User: What catches my eye on this target is a cysteine in a strand, with isoleucines close by and a proline-rich loop not far off. The target is a DUF5659 domain-containing protein from Thermodesulfobacteriota, and the binder is a nanobody.
Target sequence: MEPQWLYTQLSIVAERLGIALLETNLKHEKPPVKSGICKIGRRYIVITDRQDPIEKRIDLLASCLKLHDLNHVYLLPKIRDFLDRQ
Starting nanobody: EVQLVESGGGLVQPGGSLRLSCAASGFTSSSLFAAWFRQAPGKEREGVSGIISRGGSTYYADSVKGRFTISSDNAKNTVYLQMNSLRPEDTAVYYCARGGRYDDSSGLGRLSFYWGKGTLVTVSS

A model of the two together, with the target as the first chain:
Amino acid sequence: MEPQWLYTQLSIVAERLGIALLETNLKHEKPPVKSGICKIGRRYIVITDRQDPIEKRIDLLASCLKLHDLNHVYLLPKIRDFLDRQ
Amino acid sequence: EVQLVESGGGLVQPGGSLRLSCAASGFTSSSLFAAWFRQAPGKEREGVSGIISRGGSTYYADSVKGRFTISSDNAKNTVYLQMNSLRPEDTAVYYCARGGRYDDSSGLGRLSFYWGKGTLVTVSS
């Protein structure tokens, strides 16, 4: 499965779930800022570093998606299988 | 040496207002993401409001939307929480938080922040 395609598909699901995905360059921050997930009320915010490997960004976004009830969300079979393996 | 100092807490009657401030030192730029959290006795710490310095996007818990306003003054490296129409349910210690990271040590991924000491807000008649 192509990583950029996978990341794009997970991002589309995140948008439908109301997740705020922030992509930025974190290496320049002082003190060091790491990527992560934040919850404000019922809304999740995912902060990713564009300089991280694509696989790390995929794993972070997938972790946030798995905090949601996905039973009533249409997912491509490949995407559902990927998330189940996480 | 990173330091976040909250101020502006106190005792206020229902319907009153308070403005919390969070002054940061040891940060070289405006935070990418800053937030206010609160913790009432016997309850888990919850996210109240967040702001992204670039673009000015703001986020609010449903319970405070329309009553609380988060803002920033990047020149002073300070974030504010204007709290209006306060209710007894808003009684909590309010914490300022800056930054974020994925923290896998507690099971599920969660954001880790640099935290202030907190400031107590009491809403009581």
């Amino acid at each position: 499965m192509e990583p950029q395609w996978l990341y794009t598909q997970l991002s589309i699901v995140a948008e439908r779930l109301g997740i705020a995905l922030l992509e930025t360059n974190l290496k320049h921050e002082k003190p060091p800022v790491k990527s992560g997930i934040c919850k404000i009320g019922r809304r999740y915010i995912v902060i990713t570093d564009r300089q991280d490997p694509i696989e790390k960004r995929i794993d972070l976004l997938a972790s946030c998606l798995k905090l949601h009830d996905l039973n009533h969300v249409y997912l491509l079979p490949k995407i559902r299988d990927f998330l189940d393996r996480q | 040496e990173v330091q976040l100092v909250e101020s502006g807490g106190g005792l206020v009657q229902p319907g009153g207002s308070l403005r919390l401030s969070c002054a940061a030192s040891g940060f070289t730029s405006s935070s990418l993401f800053a937030a206010w959290f609160r913790q009432a006795p016997g309850k888990e710490r919850e996210g109240v409001s967040g702001i992204i310095s670039r673009g000015g996007s703001t986020y609010y818990a449903d319970s405070v939307k329309g009553r609380f306003t988060i803002s920033s003054d990047n020149a002073k490296n300070t974030v504010y929480l204007q709290m209006n129409s306060l209710r007894p349910e808003d009684t909590a210690v309010y914490y300022c938080a800056r930054g974020g990271r994925y923290d896998d040590s507690s099971g599920l991924g969660r954001l880790s922040f640099y935290w202030g000491k907190g400031t107590l807000v009491t809403v009581s008649s």
What does the nanobody place against that cysteine?

Reply: Three greasy side chains: Phe33 from CDR1, and Leu111 and Phe113 from CDR3, all meeting the target's Cys38. Around them, the binder's Tyr59 and Ile52 (CDR2) cover target residues Ala20, Leu22 and Ile45, while Phe27 and Tyr114 reach the target's Pro31. Residues are numbered straight along each chain, not by an antibody scheme. None of these binders has been made or tested; the structures, like the effects on binding, are computed predictions.

User: The starting design is the current lead, then. What does Phe27→Met/Tyr114→Arg do to binding? Phe27, in CDR1, rests on the target's Pro31. Tyr114, late in CDR3, touches Pro31 too, and its side chain hydrogen-bonds to the backbone of Pro32.

Reply: It is predicted to weaken binding, so the starting design stays the lead. The model finds no placement it trusts, so there are no new contacts to read. One plausible reason is that two aromatic rings near a proline are gone, though the round can't say which loss matters more.

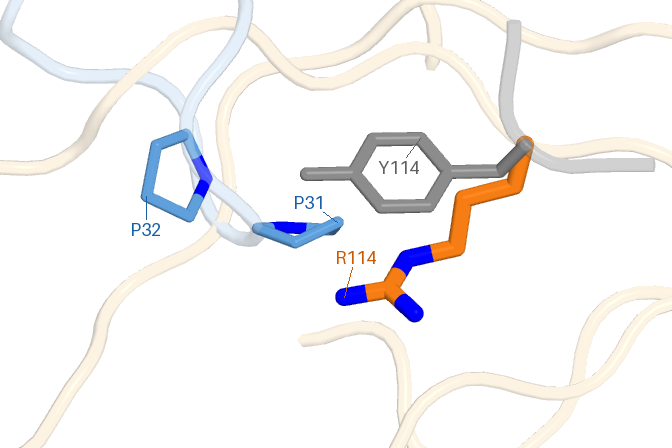
Close-up of Tyr114→Arg laid onto the earlier design's pose, with the old side chain gray, the new one orange and the target's Pro31 and Pro32 blue. These views use one predicted model apiece and draw its polar contacts as dashes; the text goes by what most predictions agree on, which may be fewer bonds.

User: Could you give me your verdict on Leu32→Trp/Gly50→Glu: a help, a hindrance, or neither? Leu32 (CDR1) sits against the target's Thr24, and Gly50 (CDR2) only grazes Ile40.

Reply: A hindrance, by prediction, and the lead is unchanged. Again the modelled complex is too uncertain to give contacts. Glu50 would bring a negative charge close to oily residues such as Ile40, which probably doesn't help, but the bulky Trp32 could be equally to blame.

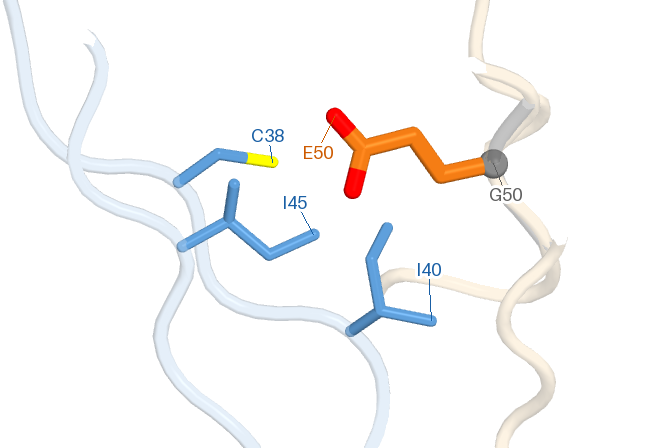
Close-up of Gly50→Glu laid onto the earlier design's pose, with the target's Cys38, Ile40 and Ile45.

User: If Gly99→Ser/Arg101→Leu were made, would binding to the target suffer? Both are in CDR3. Gly99 just brushes the target's Val33, and Arg101 has no lasting contact.

Reply: No, it is expected to hold steady, and the mutations are not carried forward. Ser99 still only brushes Val33. Leu101 now rests on the target's Pro32, and the binder's Leu32 picks up Ile47. The added greasy contact may simply be too small to matter.

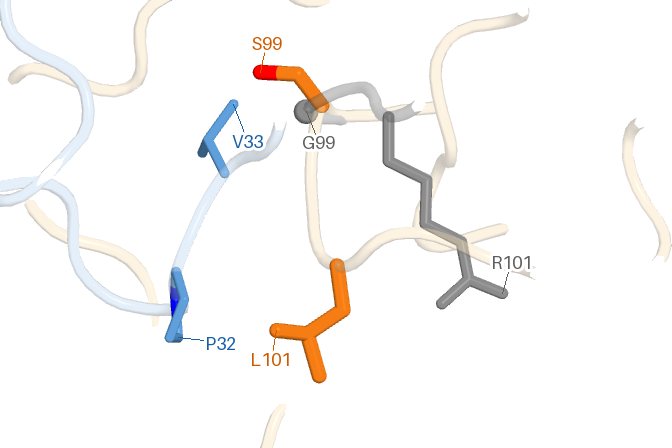
Close-up of Arg101→Leu and Gly99→Ser, the old binder laid onto the new pose, with the target's Pro32 and Val33.

User: Before I put Leu108→Met/Gly109→Arg on the order sheet, tell me: does it hurt binding? In CDR3, Leu108 covers the target's Leu67, while Gly109 lies close to Ile37 with little real contact.

Reply: No, it looks essentially neutral in the predictions, so the lead stays put. Met108 keeps Leu67. Arg109 gains a good deal on paper: a salt bridge with the target's Asp59, contact with Leu60, and a backbone-to-backbone hydrogen bond with Ile37. Perhaps the cost of stripping water from the charges cancels the gain.

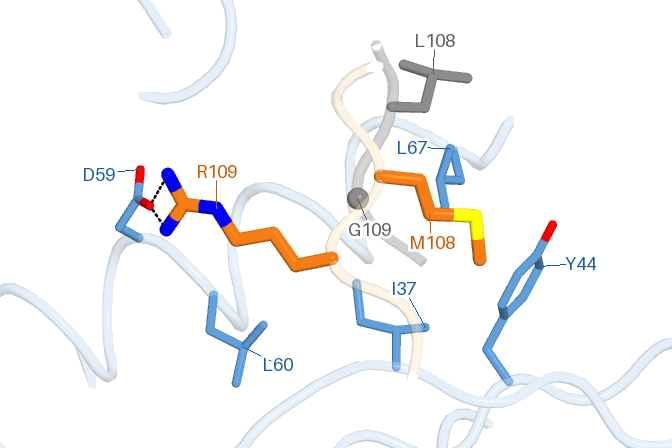
Close-up of Gly109→Arg and Leu108→Met, with the target's Ile37, Tyr44, Asp59, Leu60 and Leu67.

User: Should Leu108→Pro/Arg110→Trp be avoided? Leu108 is the residue on Leu67 again, and its CDR3 neighbor Arg110 merely skims the target's Ile37.

Reply: No, the predictions have it improving binding, and this pair becomes the current lead. Pro108 lets go of Leu67, but Trp110 takes that residue over and also covers Ile37, Cys38 and Tyr44. A large aromatic ring probably suits this greasy patch better than a charged arginine. The binder's Arg54 also gains a hydrogen bond to Thr24, while Tyr114 loses its bond to Pro32. The proline's own share is unknown.

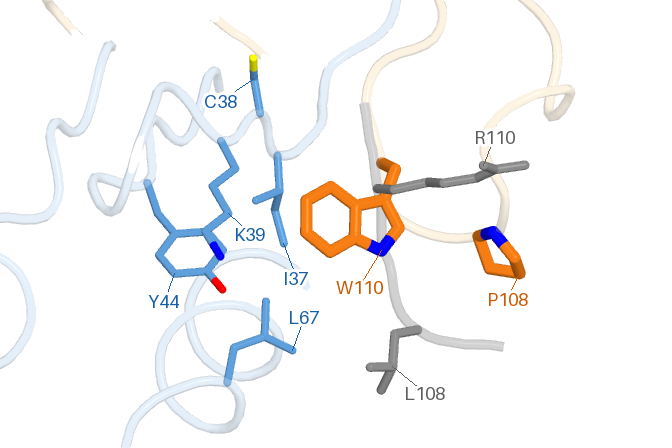
Close-up of Arg110→Trp and Leu108→Pro, with the target's Ile37, Cys38, Lys39, Tyr44 and Leu67.

User: Would you be able to tell me whether Tyr102→Asp/Leu111→Ile damages the interface? Both are in CDR3. Tyr102 lies over the target's Lys34. Leu111 touches Gly36, Ile37, Cys38 and Ile47, and pairs backbone to backbone with Ile37.

Reply: No, binding likely holds, according to the model, and the lead remains as it was. Ile111 keeps every one of those contacts, as might be expected of a side chain of similar size and greasiness. Asp102 hardly meets Lys34, and no salt bridge appears. Elsewhere, the binder's Leu32 gains Leu22 and Thr24, while Arg54 loses Thr24.

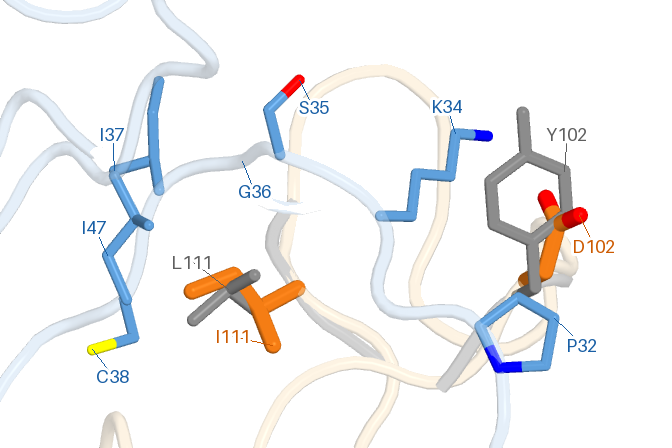
Close-up of Leu111→Ile and Tyr102→Asp, with the target's Pro32, Lys34, Ser35, Gly36, Ile37, Cys38 and Ile47.

User: What does Ser29→Asp/Phe113→Ser do to binding? Ser29, in CDR1, has no steady contact, whereas Phe113, in CDR3, sits on the target's Cys38.

Reply: It is predicted to weaken it, and the lead does not change. Asp29 still finds no partner. Ser113 leaves Cys38 and only skims Lys34, although the binder's Leu32 gains Thr24. Swapping a big ring for a small polar side chain likely leaves Cys38 less well covered, but Asp29 can't be cleared.

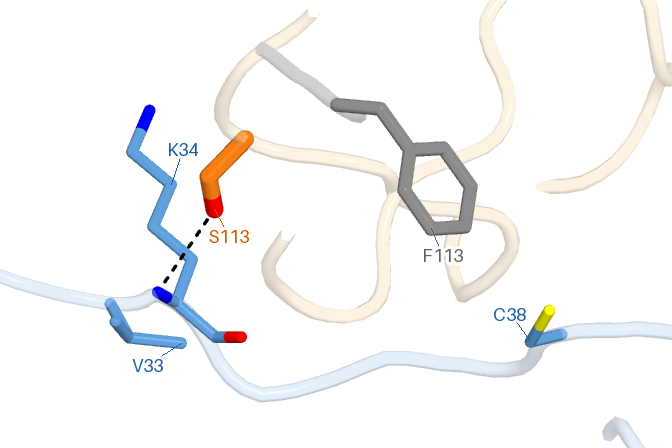
Close-up of Phe113→Ser, with the target's Val33, Lys34 and Cys38.

User: Your verdict on Gly100→Asp/Trp110→Val: a help, a hindrance, or neither? Gly100 (CDR3) pairs backbone to backbone with the target's Lys34. Trp110 spans Ile37, Cys38, Tyr44 and Leu67.

Reply: A severe hindrance, by prediction; the lead is kept. The model can't place this variant reliably, so its contacts are unknown. Valine is far smaller than tryptophan and could not cover the same area, which may explain part of the loss. What Asp100 contributes can't be separated out.

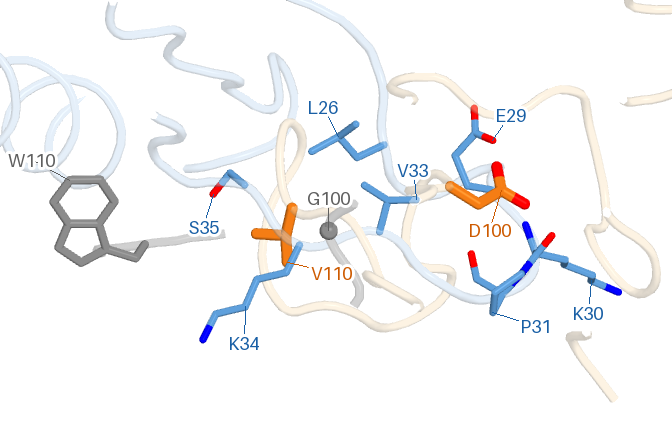
Close-up of Trp110→Val and Gly100→Asp laid onto the earlier design's pose, with the target's Leu26, Glu29, Lys30, Pro31, Val33, Lys34 and Ser35.

User: If Phe27→Asn/Leu111→Val were made, would binding suffer? Phe27 still rests on the target's Pro31, and Leu111 still holds Gly36, Ile37, Cys38 and Ile47, along with its backbone pairing to Ile37.

Reply: Yes, and by a wide margin in the predictions, so neither mutation is kept. No dependable pose comes out. Asn27 swaps a greasy ring for a polar group beside a proline, and Val111 is a shorter side chain over the strand. Either could be responsible.

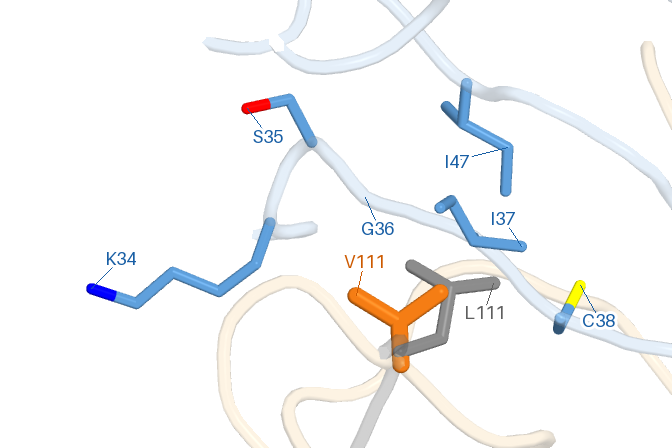
Close-up of Leu111→Val, with the target's Lys34, Ser35, Gly36, Ile37, Cys38 and Ile47.

User: Before Gly100→Glu/Asp103→Gln goes on the order sheet, does it hurt binding? Gly100 has its backbone pairing with the target's Lys34, and Asp103, also in CDR3, comes near the same lysine without really engaging it.

Reply: Yes, binding is expected to suffer badly, and the lead stands. Once more the computed placement is too doubtful to interpret. Glycine has a freedom of backbone shape that other residues lack, so a side chain at 100 may disturb the loop. That remains a guess, since Gln103 arrives at the same time.

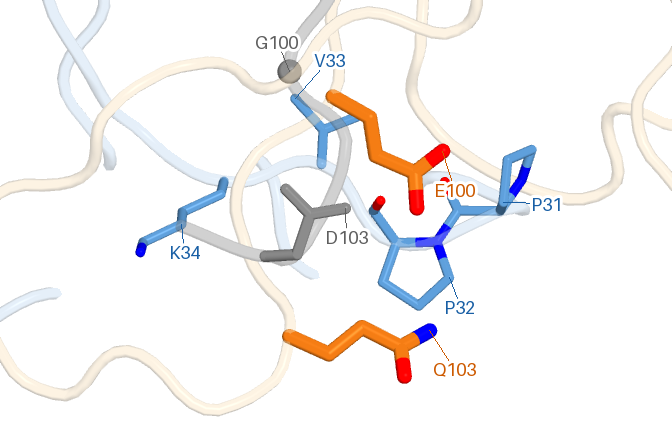
Close-up of Gly100→Glu and Asp103→Gln laid onto the earlier design's pose, with the target's Pro31, Pro32, Val33 and Lys34.

User: Should Gly99→Gln/Leu111→Met be avoided? Gly99 only grazes the target's Val33. Leu111 has the strand contacts we've covered: Gly36, Ile37, Cys38 and Ile47, plus the backbone pairing.

Reply: No, it is predicted to boost binding by a large step, and it becomes the current lead. Gln99 now covers Val33, and its side chain hydrogen-bonds to the backbone of Lys34. Met111 keeps all the old contacts and adds Ile45, perhaps because its side chain is longer. Around them, Ser29 bonds to the backbone of Lys30 and Leu32 reaches Leu22 and Ile47, while Val2, Thr28 and Phe33 each give up a contact. The two mutations share the credit.

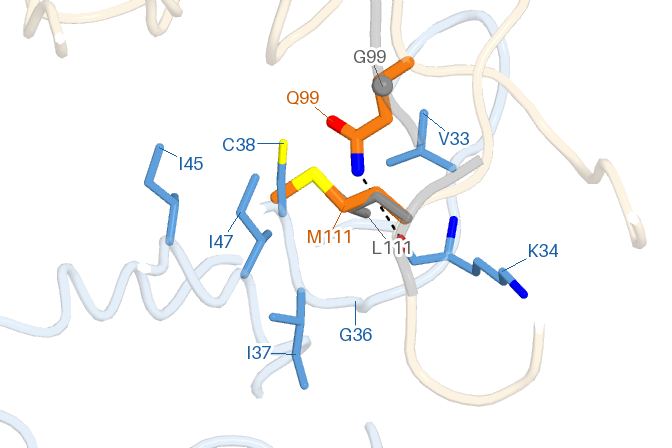
Close-up of Leu111→Met and Gly99→Gln, with the target's Val33, Lys34, Gly36, Ile37, Cys38, Ile45 and Ile47.

User: Does Phe33→Tyr/Gly109→Lys damage the interface? Phe33 (CDR1) sits on the target's Cys38 and Ile45, and Gly109 (CDR3) now pairs backbone to backbone with Ile37.

Reply: Yes, the model expects heavy damage, and the lead is untouched. It offers no pose worth reading. Tyr33 would push a polar hydroxyl toward a greasy patch, a likely problem. Lys109 is harder to judge: arginine at that position came out neutral earlier, but in a different background.

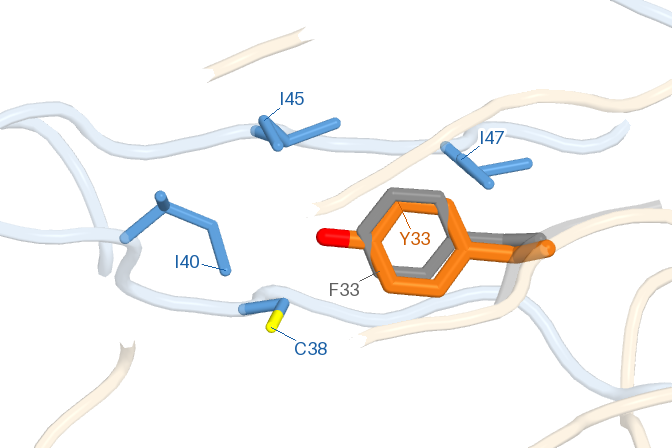
Close-up of Phe33→Tyr laid onto the earlier design's pose, with the target's Cys38, Ile40, Ile45 and Ile47.

User: What does Arg54→Gly/Ser112→Ile do to binding? Arg54, in CDR2, forms a salt bridge with the target's Glu29, and Ser112, in CDR3, hydrogen-bonds to Lys34.

Reply: It weakens binding, by prediction, and the lead holds. Gly54 and Ile112 both end up without a steady contact. The salt bridge and the hydrogen bond vanish together, which probably accounts for the drop. Val2 and Thr28 regain contacts with Pro31 and Lys30, but Gln99 slips off Val33.

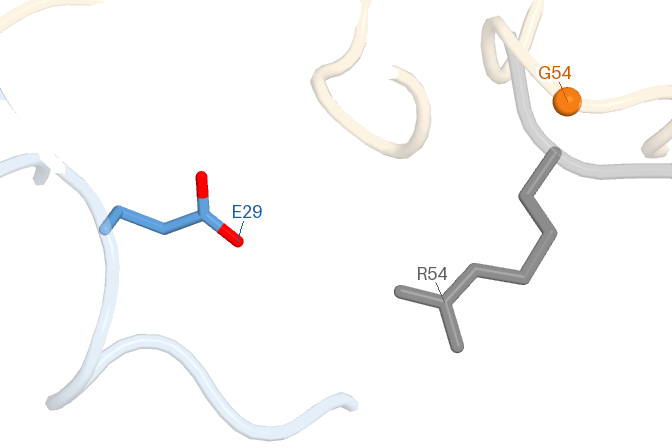
Close-up of Arg54→Gly, with the target's Glu29.

User: And Leu32→Asp/Ile52→Gly: a help, a hindrance, or neither? In the lead, Leu32 touches the target's Leu22 and Ile47, and Ile52 (CDR2) also covers Leu22.

Reply: A major hindrance, according to the predictions; the lead is retained. Asp32 lands near the target's Glu29, so two negative charges face each other and likely repel. Gly52 has almost nothing left to offer Leu22. The whole pose shifts, and Arg54 loses its salt bridge with Glu29.

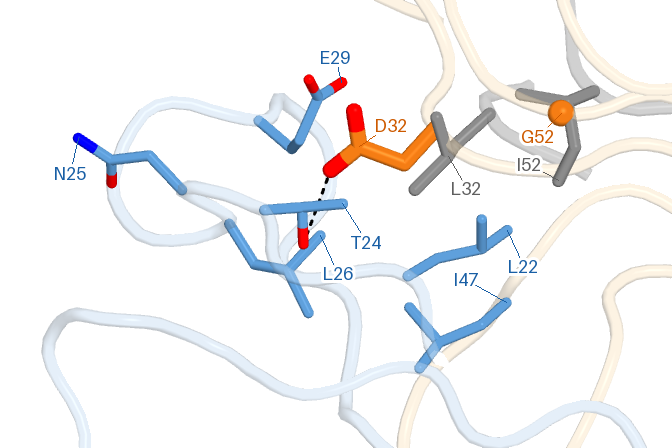
Close-up of Leu32→Asp and Ile52→Gly, with the target's Leu22, Thr24, Asn25, Leu26, Glu29 and Ile47.

User: If Tyr59→Glu/Phe113→Leu were made, would binding to the target suffer? Tyr59 (CDR2) spreads over Ala20, Ile40, Arg43 and Ile45, and Phe113 is on Cys38.

Reply: Yes, very much so in the predictions, and the lead stays. Glu59 keeps only Ile45 and shows no salt bridge with Arg43, while Leu113 has no lasting contact. Two aromatic residues are lost at once, which plausibly leaves much of the strand surface uncovered.

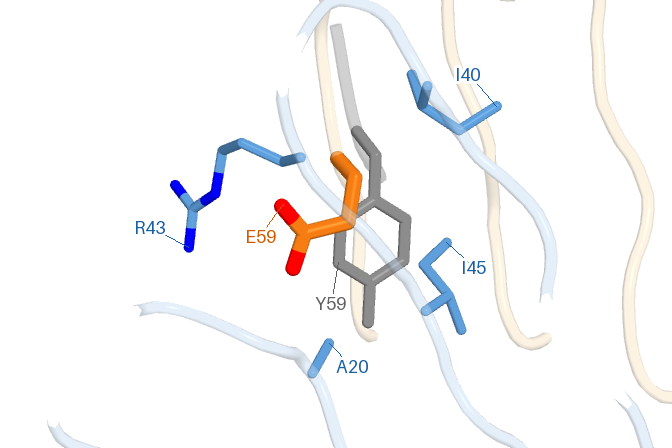
Close-up of Tyr59→Glu, with the target's Ala20, Ile40, Arg43 and Ile45.

User: Before I order Trp110→Ile/Met111→Asn, does it hurt binding? Trp110 covers the target's Ile37, Cys38, Tyr44 and Leu67. Met111 covers Gly36, Ile37, Cys38, Ile45 and Ile47, and pairs with the Ile37 backbone.

Reply: Yes, the predicted loss is large, and the lead is unchanged. Ile110 keeps Ile37 and Leu67 but drops Cys38 and Tyr44. Asn111 retains the backbone pairing, and its side chain bonds to the backbone of Lys39, yet its greasy contacts are gone. That hydrogen bond apparently doesn't make up for the lost oily cover.

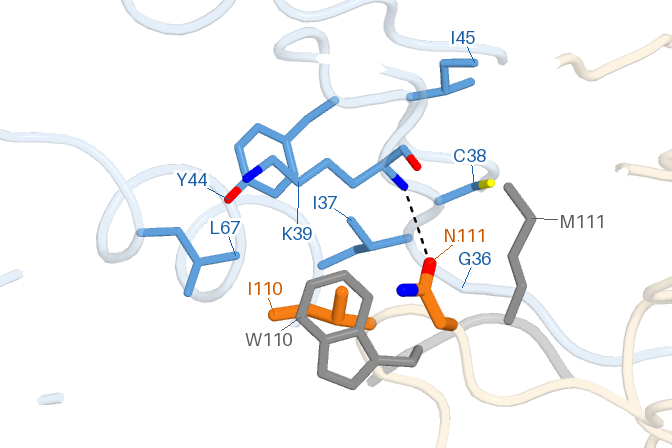
Close-up of Trp110→Ile and Met111→Asn, with the target's Gly36, Ile37, Cys38, Lys39, Tyr44, Ile45 and Leu67.

User: Should Phe27→Leu/Ser29→Gly be avoided? Both are in CDR1. Phe27 rests on the target's Pro31, and the Ser29 side chain hydrogen-bonds to the backbone of Lys30.

Reply: No, binding is predicted to improve, and this pair is carried forward as the new lead. Leu27 keeps Pro31. Gly29 gives up the hydrogen bond and only skims Lys30 and Pro31, while Leu32 trades Leu22 for Glu29. These contacts don't explain the gain.

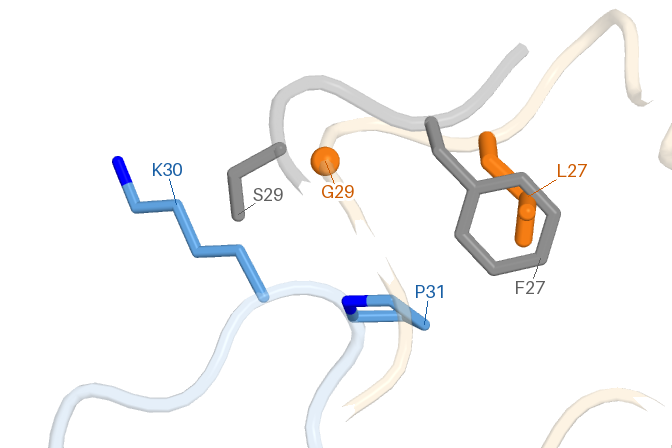
Close-up of Ser29→Gly and Phe27→Leu, with the target's Lys30 and Pro31.

User: Would Leu32→Ile/Tyr59→Ile damage the interface? Leu32 now touches the target's Glu29 and Ile47, and Tyr59 covers Ala20, Arg43 and Ile45.

Reply: Yes, severely, if the model is right, so the lead stays. Ile32 keeps both of its contacts. Ile59 holds Arg43 and gains Ile40 but loses Ala20 and Ile45, although Ile52 picks up Ile45. The missing aromatic ring at 59 is the likelier cause, though the pair doesn't prove it.

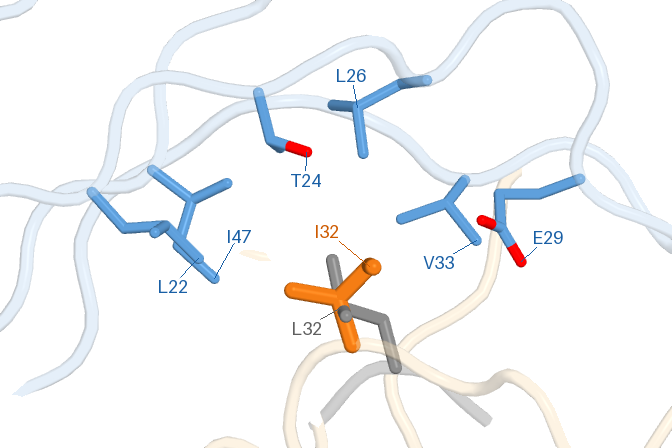
Close-up of Leu32→Ile, with the target's Leu22, Thr24, Leu26, Glu29, Val33 and Ile47.

User: What does Gly29→Asp/Leu32→Pro do to binding? Gly29 only skims the target's Lys30 and Pro31, and Leu32 is still on Glu29 and Ile47.

Reply: It is predicted to weaken binding, and the lead is not replaced. Asp29 touches nothing steadily. Pro32 keeps Glu29 and adds Leu26 and Val33 but loses Ile47, which Phe33 picks up. The contact list doesn't account for the drop; proline's stiffness may strain the loop.

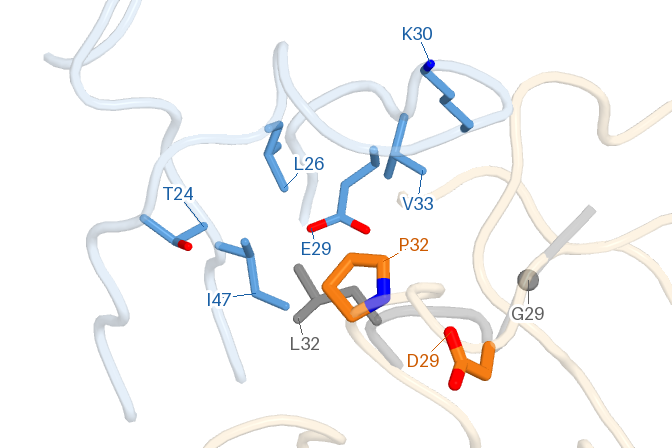
Close-up of Leu32→Pro and Gly29→Asp, with the target's Thr24, Leu26, Glu29, Lys30, Val33 and Ile47.

User: So which design comes out on top?

Reply: The one that took on Phe27→Leu/Ser29→Gly, on top of Leu108→Pro/Arg110→Trp and Gly99→Gln/Leu111→Met. It is predicted to bind far better than the starting nanobody.
Best design: EVQLVESGGGLVQPGGSLRLSCAASGLTGSSLFAAWFRQAPGKEREGVSGIISRGGSTYYADSVKGRFTISSDNAKNTVYLQMNSLRPEDTAVYYCARQGRYDDSSGPGWMSFYWGKGTLVTVSS

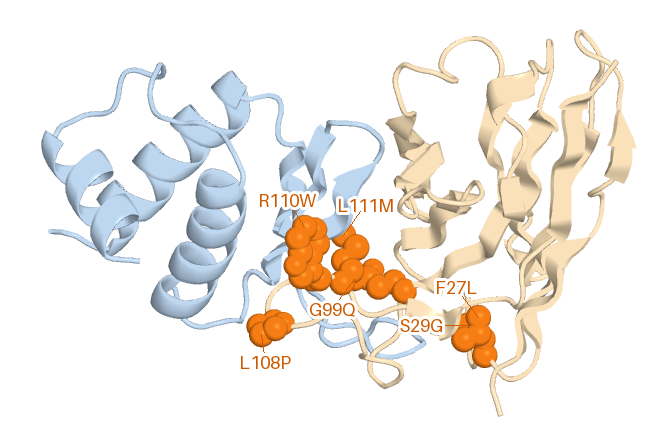
The whole final complex, target pale blue and binder pale orange, with the side chains that differ from the start as orange spheres.

User: What does this target want from a binder?

Reply: Above all, the predictions favor broad, greasy cover over the strand around Ile37, Cys38 and Ile45. On the binder, that means Phe33, Trp110, Met111 and Phe113, with Tyr59 and Ile52 extending the cover toward Ala20 and Leu22. Position 110 seems to want a large aromatic: tryptophan arrives in an improving pair, while valine and isoleucine both appear in badly losing ones. Position 111 favors a long, greasy side chain; isoleucine is tolerated, but valine and asparagine turn up in losing pairs. Keep the aromatics at 33, 59 and 113, since every replacement tried there belongs to a losing pair.

Around the proline loop, Leu27 suits Pro31, and Gln99 can cover Val33 while bonding to the backbone of Lys34. Gly100 is best left alone, as both acids tried there come with large losses. Arg54 is worth keeping opposite Glu29, and so is leucine at 32, where tryptophan, aspartate, isoleucine and proline all sit in losing pairs.

What to avoid is mostly acid. Acidic residues at 29, 32, 50, 59 and 100 all feature in losing rounds; only Asp102 passes as neutral. Extra polar contacts are no guarantee either, as Arg109's salt bridge brings no predicted gain. Because every round changes two residues together, treat each of these single-position lessons as a strong hint, not a proof.